# A nanobody against SepF: design review

The target was SepF, a cell division protein, and the sequence used may represent a single domain of it.

Target sequence: MNAKMVFKGLSKALGLSRDMDVNEFMSAAEAEDVDAMHDAADFYVKPISLQTEADVKIVEEELANKNIVLLNITPIARNPQKLKDAINALRQNVIKINGDIARISDNTILLTPSKVKIVKKKR

The binder was a nanobody (VHH) of 117 residues.

Starting sequence: QLQLVESGGGLVQAGGSMRLSCAASGFTYDDIFGWHRQAPGKQRELVAKIFEDSTYYDDSVKGRFTISRDNTKNTVYLQMNSLKVEDTAVYYCAAEDWSGPVDHEYWGQGTQVTVSS

The two are predicted to dock like this:
Amino acid sequence: MNAKMVFKGLSKALGLSRDMDVNEFMSAAEAEDVDAMHDAADFYVKPISLQTEADVKIVEEELANKNIVLLNITPIARNPQKLKDAINALRQNVIKINGDIARISDNTILLTPSKVKIVKKKR
Amino acid sequence: QLQLVESGGGLVQAGGSMRLSCAASGFTYDDIFGWHRQAPGKQRELVAKIFEDSTYYDDSVKGRFTISRDNTKNTVYLQMNSLKVEDTAVYYCAAEDWSGPVDHEYWGQGTQVTVSS
Repeated sequence: MNAKMVFKGLSKALGLSRDMDVNEFMSAAEAEDVDAMHDAADFYVKPISLQTEADVKIVEEELANKNIVLLNITPIARNPQKLKDAINALRQNVIKINGDIARISDNTILLTPSKVKIVKKKR
Repeated sequence: QLQLVESGGGLVQAGGSMRLSCAASGFTYDDIFGWHRQAPGKQRELVAKIFEDSTYYDDSVKGRFTISRDNTKNTVYLQMNSLKVEDTAVYYCAAEDWSGPVDHEYWGQGTQVTVSS
């Protein structure tokens, strides 16, 4: 098996543009160095802090890019109305894109793009 | 306390229309509602969701089905137009309760919709 060629393809993908070596980028078996240097992945999980209402747009952009968001709401929680407005805006966005949203702790909300479902407790 | 009860299912000819209702006792405007369906031998699939004024429709029903809600009656509706045999399924109302520290899903018992050719 040509593991060396696959290994080198993923390392080179770290400098990506649409003009770079597509074969090196697409060499899946060379992915072992990818996570250390902004490497390509099928999904990214992005931790984000919700400090102001403007950060809602950042979260929405990540979901539009098919990324999963771990959202820390602690910074904005001291203003309950702003927190409620931000969360409701995110819930509306998640509905529109057929993503998912769930509170996973007192301080953290998980948001997912389409095709990724969060398993919730059934009643 | 919290309860979802579907009604309005039955037999309908292809091309016809039907409206399903879901009485959503104990739920509020802050909850997310959806309609799902399960055809024989298939996995349950999302048909439509609603939160406040935002909606989502599966591609197979877009333009034919409309989800809506009447907050004064605490009822969620699914208006189904231009029905096809492929729409035959048990239809379930679902809700996501956001009032507690842990999100919960609630499901109704389902109502059968049969579309005859």

Numbering is sequential along each chain and follows no antibody scheme. The site on SepF comprised a helix face from K84 to K96, a loop at N98 and G99, the strand from D100 to S105 with nearby I109, and a basic tail from K120 to R123. In the starting design, the binder's CDR1 and CDR2 loops met the helix, while CDR3 lay mainly against the strand and tail.

All structures and outcomes here were predicted computationally, not measured. Each design was made from, and compared with, the best one so far, called the reference. All replacements were in the binder.

## 1. D103T

D103 in CDR3 rested against target A102 and hydrogen-bonded to the backbone of target R103. With threonine there, the design ranked better and became the reference.

T103 kept those contacts and added a backbone-to-backbone hydrogen bond with target R103. Binder P101 also paired with the backbone of target S105, and binder W98 reached target I109. Threonine is β-branched and favors extended conformations, so it probably helped CDR3 line up along the target strand.

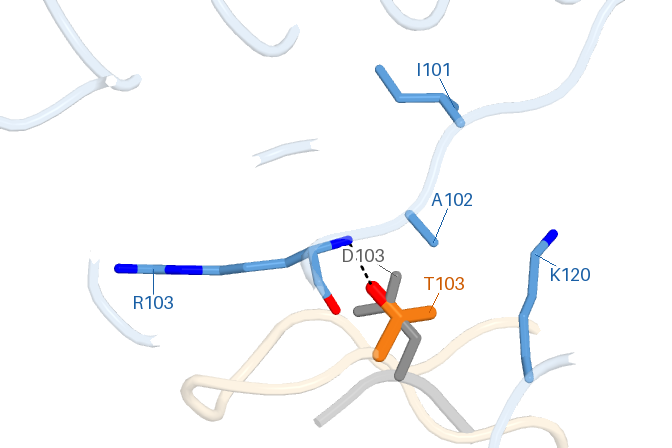
D103T beside target I101, A102, R103 and K120, with the old side chain in gray, the new one in orange and target residues in blue. In every panel, a dashed line is a polar contact in that particular model; the discussion ignores those that don't recur across predictions.

## 2. S54A/E96D

S54 in CDR2 lay against target Q92, I95 and K96, while E96 in CDR3 formed a salt bridge with target K120, close to the like charge of target D100. Computed binding went up, and both replacements were carried forward.

A54 and D96 kept the same partners, and binder K49 gained hydrogen bonds to target N98 and the G99 backbone while moving clear of target K120. Alanine may suit the nonpolar surface of I95, and the shorter acid may have adjusted the tail's position, but neither replacement was tested alone.

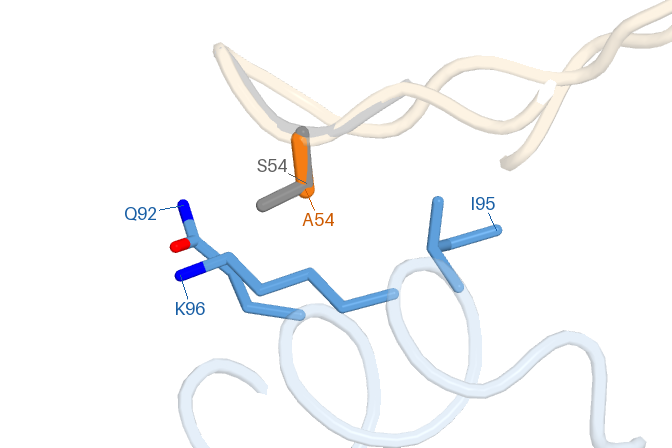
S54A with target Q92, I95 and K96.

## 3. K49D

K49 in CDR2 touched target I95 and N98 and hydrogen-bonded to N98 and the G99 backbone, with the like-charged target K117 nearby. Reversing its charge gave a design that ranked far worse, so lysine stayed.

The binder shifted on the target. D49 formed a salt bridge with target R91, and CDR3 gained some packing, but binder F51 left target Q92 and I95, and binder E52 lost its bond to Q92. Aspartate lacks lysine's reach and cannot donate hydrogen bonds from its side chain, which likely cost CDR2 its anchor.

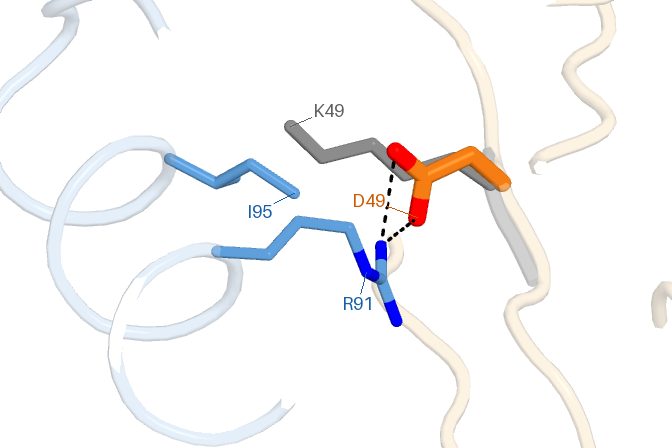
K49D with target R91 and I95, the old binder superimposed on the new pose.

## 4. G100I

G100 in CDR3 only grazed target R103. The isoleucine design ranked worse and was set aside.

I100 made the same marginal contact, so the contacts did not explain the drop. The loop may need a backbone conformation that glycine adopts more easily than a branched residue.

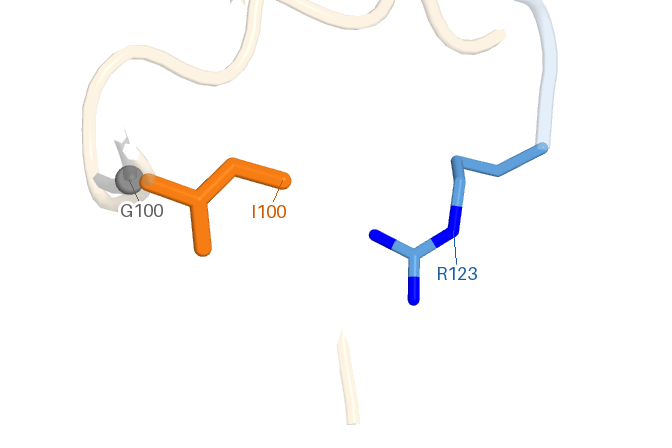
G100I with target R123.

## 5. F51V

The ring of F51 in CDR2 covered N88, R91, Q92 and I95 on the target helix. Valine left computed binding about level, and the reference was unchanged.

V51 no longer reached N88, but binder E52 gained a hydrogen bond to it and packed against Q92. Binder K49 lost contact with target N98, and binder D53 lost its bond to target Q92. A smaller hydrophobic residue apparently sufficed, perhaps because gains and losses balanced.

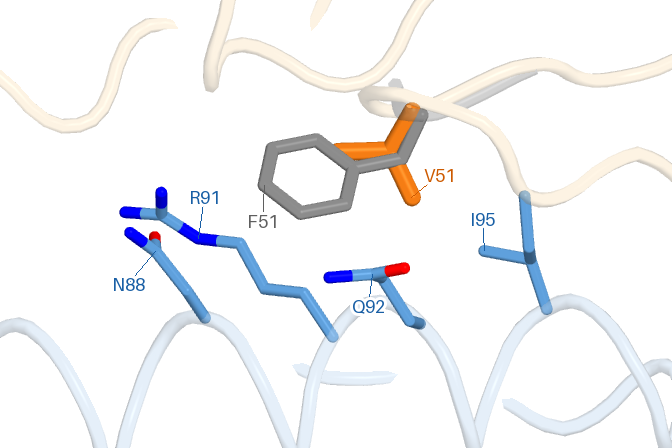
F51V with target N88, R91, Q92 and I95.

## 6. F51L/Y106R

F51 lay on the same helix patch, and Y106 in CDR3 leaned on target R123. Computed binding went down, and neither replacement was kept.

L51, like valine, held target R91, Q92 and I95 but not N88, and binder D53 again lost its bond to Q92. R106 still touched target R123, now bringing like charges together. Since valine was tolerated at 51, repulsion at the tail is the likelier cause, although a poor fit of leucine cannot be excluded.

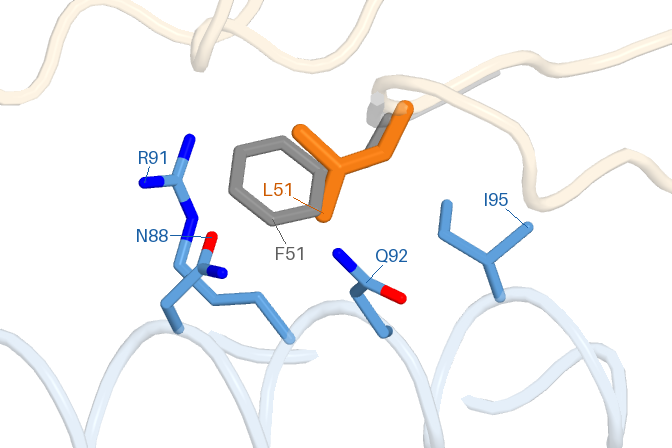
F51L with target N88, R91, Q92 and I95.

## 7. Y56H/Y106E

Y56 in CDR2 contacted target I95 and N98, with a hydrogen bond to the latter, and Y106 sat against target R123. This design ranked about the same as the reference and was not adopted.

H56 reproduced the tyrosine's contacts. Binder E106 and D97 formed salt bridges with target R123, but binder E105 lost its backbone bond to R123 and its packing against target K122. The new charge pairs may only have offset the looser pairing with the tail.

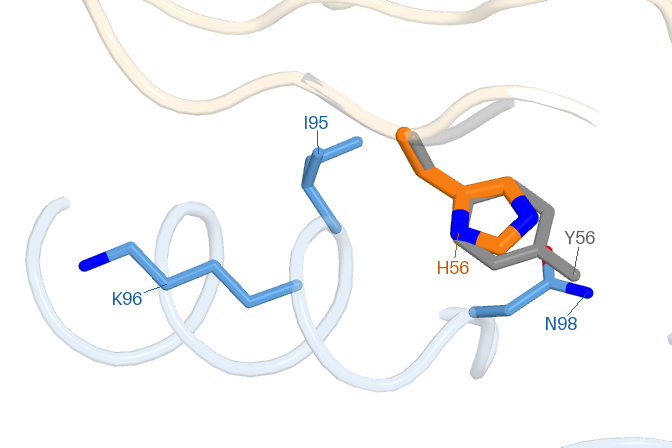
Y56H with target I95, K96 and N98.

## 8. D53T

D53 in CDR2 made a hydrogen bond to target Q92. Threonine made no appreciable difference to the ranking, and aspartate remained.

T53 only brushed Q92, suggesting that the bond had contributed little, as is common for polar contacts that compete with water.

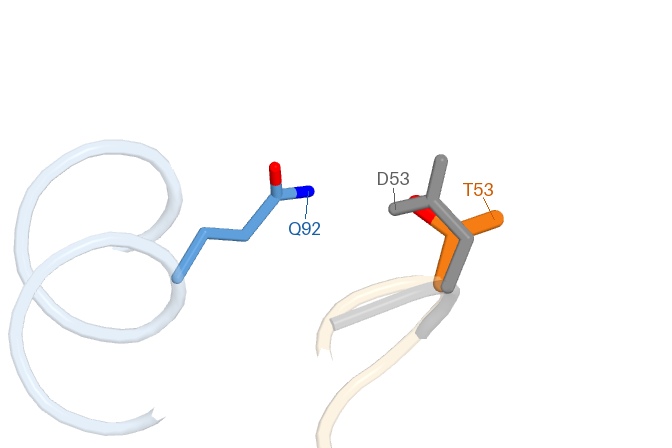
D53T with target Q92.

## 9. Y29E

Y29 in CDR1 had no consistent contact with the target. Computed binding went up with glutamate, and this design became the reference.

E29 formed a salt bridge with target K84, and its neighbor D30 gained one with target R91. The added negative charge probably complemented this basic stretch of the helix, giving an idle position a partner.

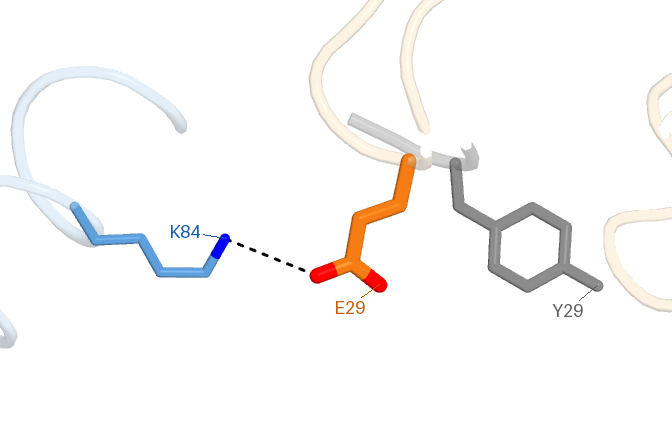
Y29E with target K84.

## 10. W98F

W98 in CDR3 spanned helix and strands, touching target I87, R91, I101, A102, R103 and I109. The phenylalanine design ranked roughly level with the reference, which kept tryptophan.

F98 retained R91, I101 and A102, and binder I32 gained contact with target I95. A smaller aromatic ring seemed able to fill the most useful part of this patch.

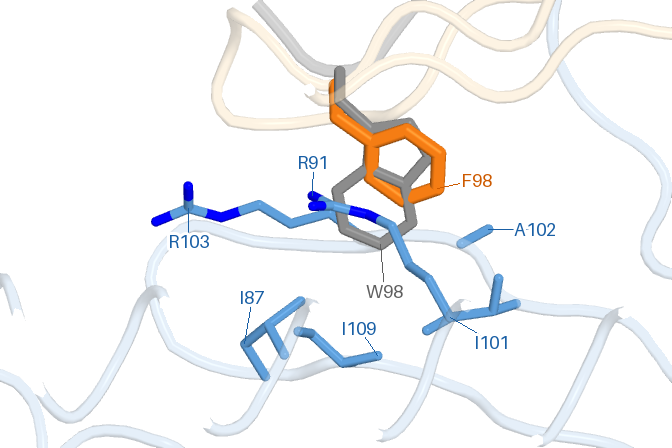
W98F with target I87, R91, I101, A102, R103 and I109.

## 11. E52Q/A54N

In CDR2, E52 hydrogen-bonded to target Q92, and A54 fitted against target Q92, I95 and K96. The pair ranked worse and was dropped.

Q52 preserved the hydrogen bond, but N54 lost K96. Binder D30 also lost its salt bridge to target R91, and binder K49 its packing on target N98. A larger polar residue at 54 may have sat poorly on the helix, though the charge removed at 52 could also have mattered.

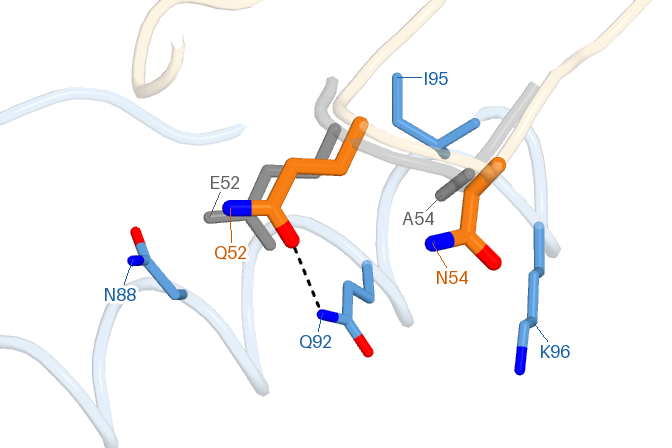
E52Q/A54N with target N88, Q92, I95 and K96.

## 12. I50N

I50 in CDR2 made only glancing contact with target I95. With asparagine, computed binding went down, so the reference stood.

N50 had no lasting target contact, the bridge from binder D30 to target R91 disappeared, and binder K49 came near the like charge of target K117. The effect was probably indirect, with isoleucine supporting the shape of CDR2 in a way that a polar residue could not.

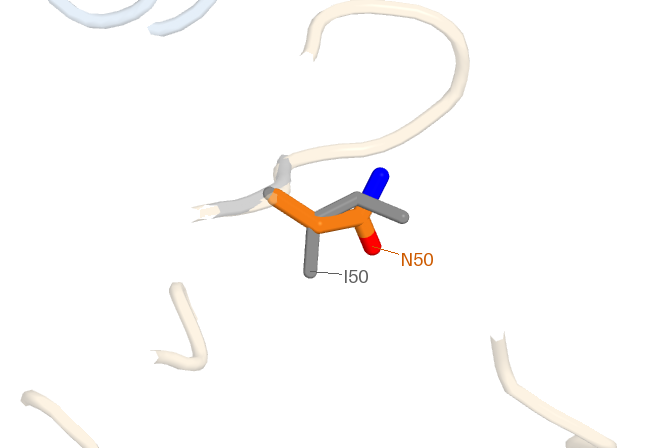
I50N, with no target residue near enough to be drawn.

## 13. Y106Q

Binder Y106, which rested on target R123, was now replaced alone. The ranking hardly moved, and tyrosine was retained.

Q106 scarcely reached R123, while binder E105 gained contact with target K120. The ring thus appeared dispensable, consistent with the idea that design 6 suffered from added positive charge more than from lost packing.

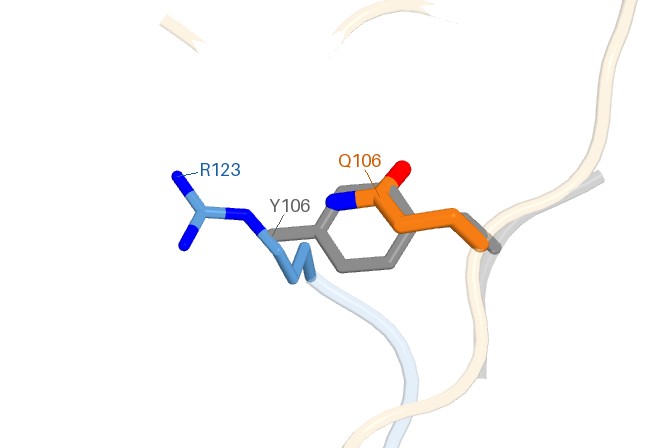
Y106Q with target R123.

## 14. E52S

Serine replaced binder E52, a hydrogen-bond partner of target Q92. Computed binding stayed about the same, and the replacement was not carried forward.

S52 touched Q92 without the hydrogen bond. Neither that bond nor the charge seemed necessary, which pointed toward A54N as the liability in design 11 without proving it.

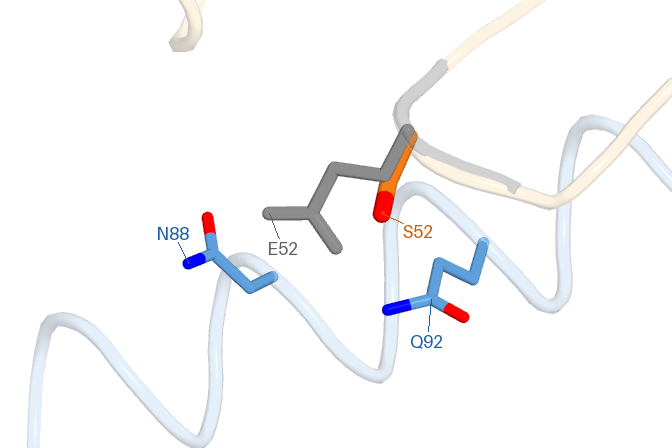
E52S with target N88 and Q92.

## 15. D53K

In this reference, binder D53 was only loosely in touch with target Q92. The charge reversal ranked on a par with it, and aspartate stayed.

K53 found no steady partner on the target. Together with D53T, this suggested a peripheral position with little preference for charge.

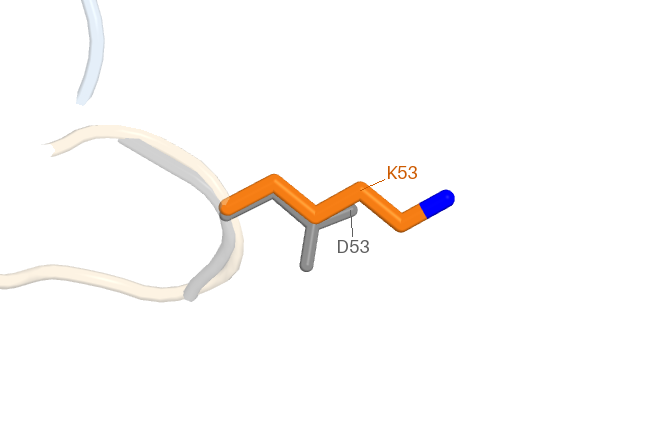
D53K, with no target residue close enough to appear.

## 16. A54I

Isoleucine replaced binder A54, whose methyl group sat among target Q92, I95 and K96. The design ranked worse, leaving alanine in place.

I54 touched the same residues. Binder I32 and E105 gained packing on target I95 and K120 respectively, but the bridge from binder D30 to target R91 was lost again. The extra bulk may have nudged the binder along the helix, and a preference for small residues would also fit the serine, alanine and asparagine designs.

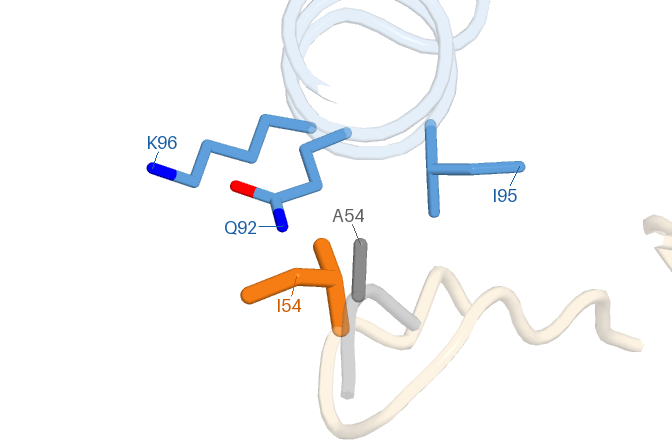
A54I with target Q92, I95 and K96.

## The best design

Design 9, carrying Y29E/S54A/E96D/D103T, was the best overall. It ranked far better than the start, and its interface was predicted with confidence.

Final sequence: QLQLVESGGGLVQAGGSMRLSCAASGFTEDDIFGWHRQAPGKQRELVAKIFEDATYYDDSVKGRFTISRDNTKNTVYLQMNSLKVEDTAVYYCAADDWSGPVTHEYWGQGTQVTVSS

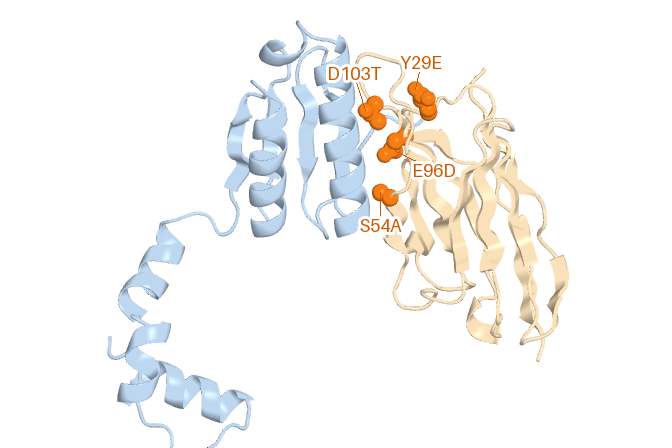
The whole final complex, with the target in pale blue, the binder in pale orange and the side chains that differ from the start as orange spheres.

## What SepF wants from a binder

Along the helix, the predictions favored acidic binder residues at 29 and 30, facing target K84 and R91. They also favored a hydrophobic residue at 51, either phenylalanine or valine, and a small one at 54. Lysine at 49 appeared to anchor CDR2 to target N98 and G99, beside tyrosine or histidine at 56.

Along the strand and tail, the predictions favored backbone pairing by CDR3, with threonine at binder position 103 and an aromatic ring at 98. Aspartate at 96 paired with target K120, though its benefit was never separated from that of S54A. Binder H104 and E105 held the tail but were not varied. Binder positions 52, 53 and 106 offered some freedom.

The predictions argued against aspartate at 49, a polar replacement for I50, bulk at 54 or 100 and, less certainly, positive charge at 106. Several lower-ranked designs lost the bridge from binder D30 to target R91, so a replacement is best judged by what it does across the whole modelled interface as well as by its own contacts.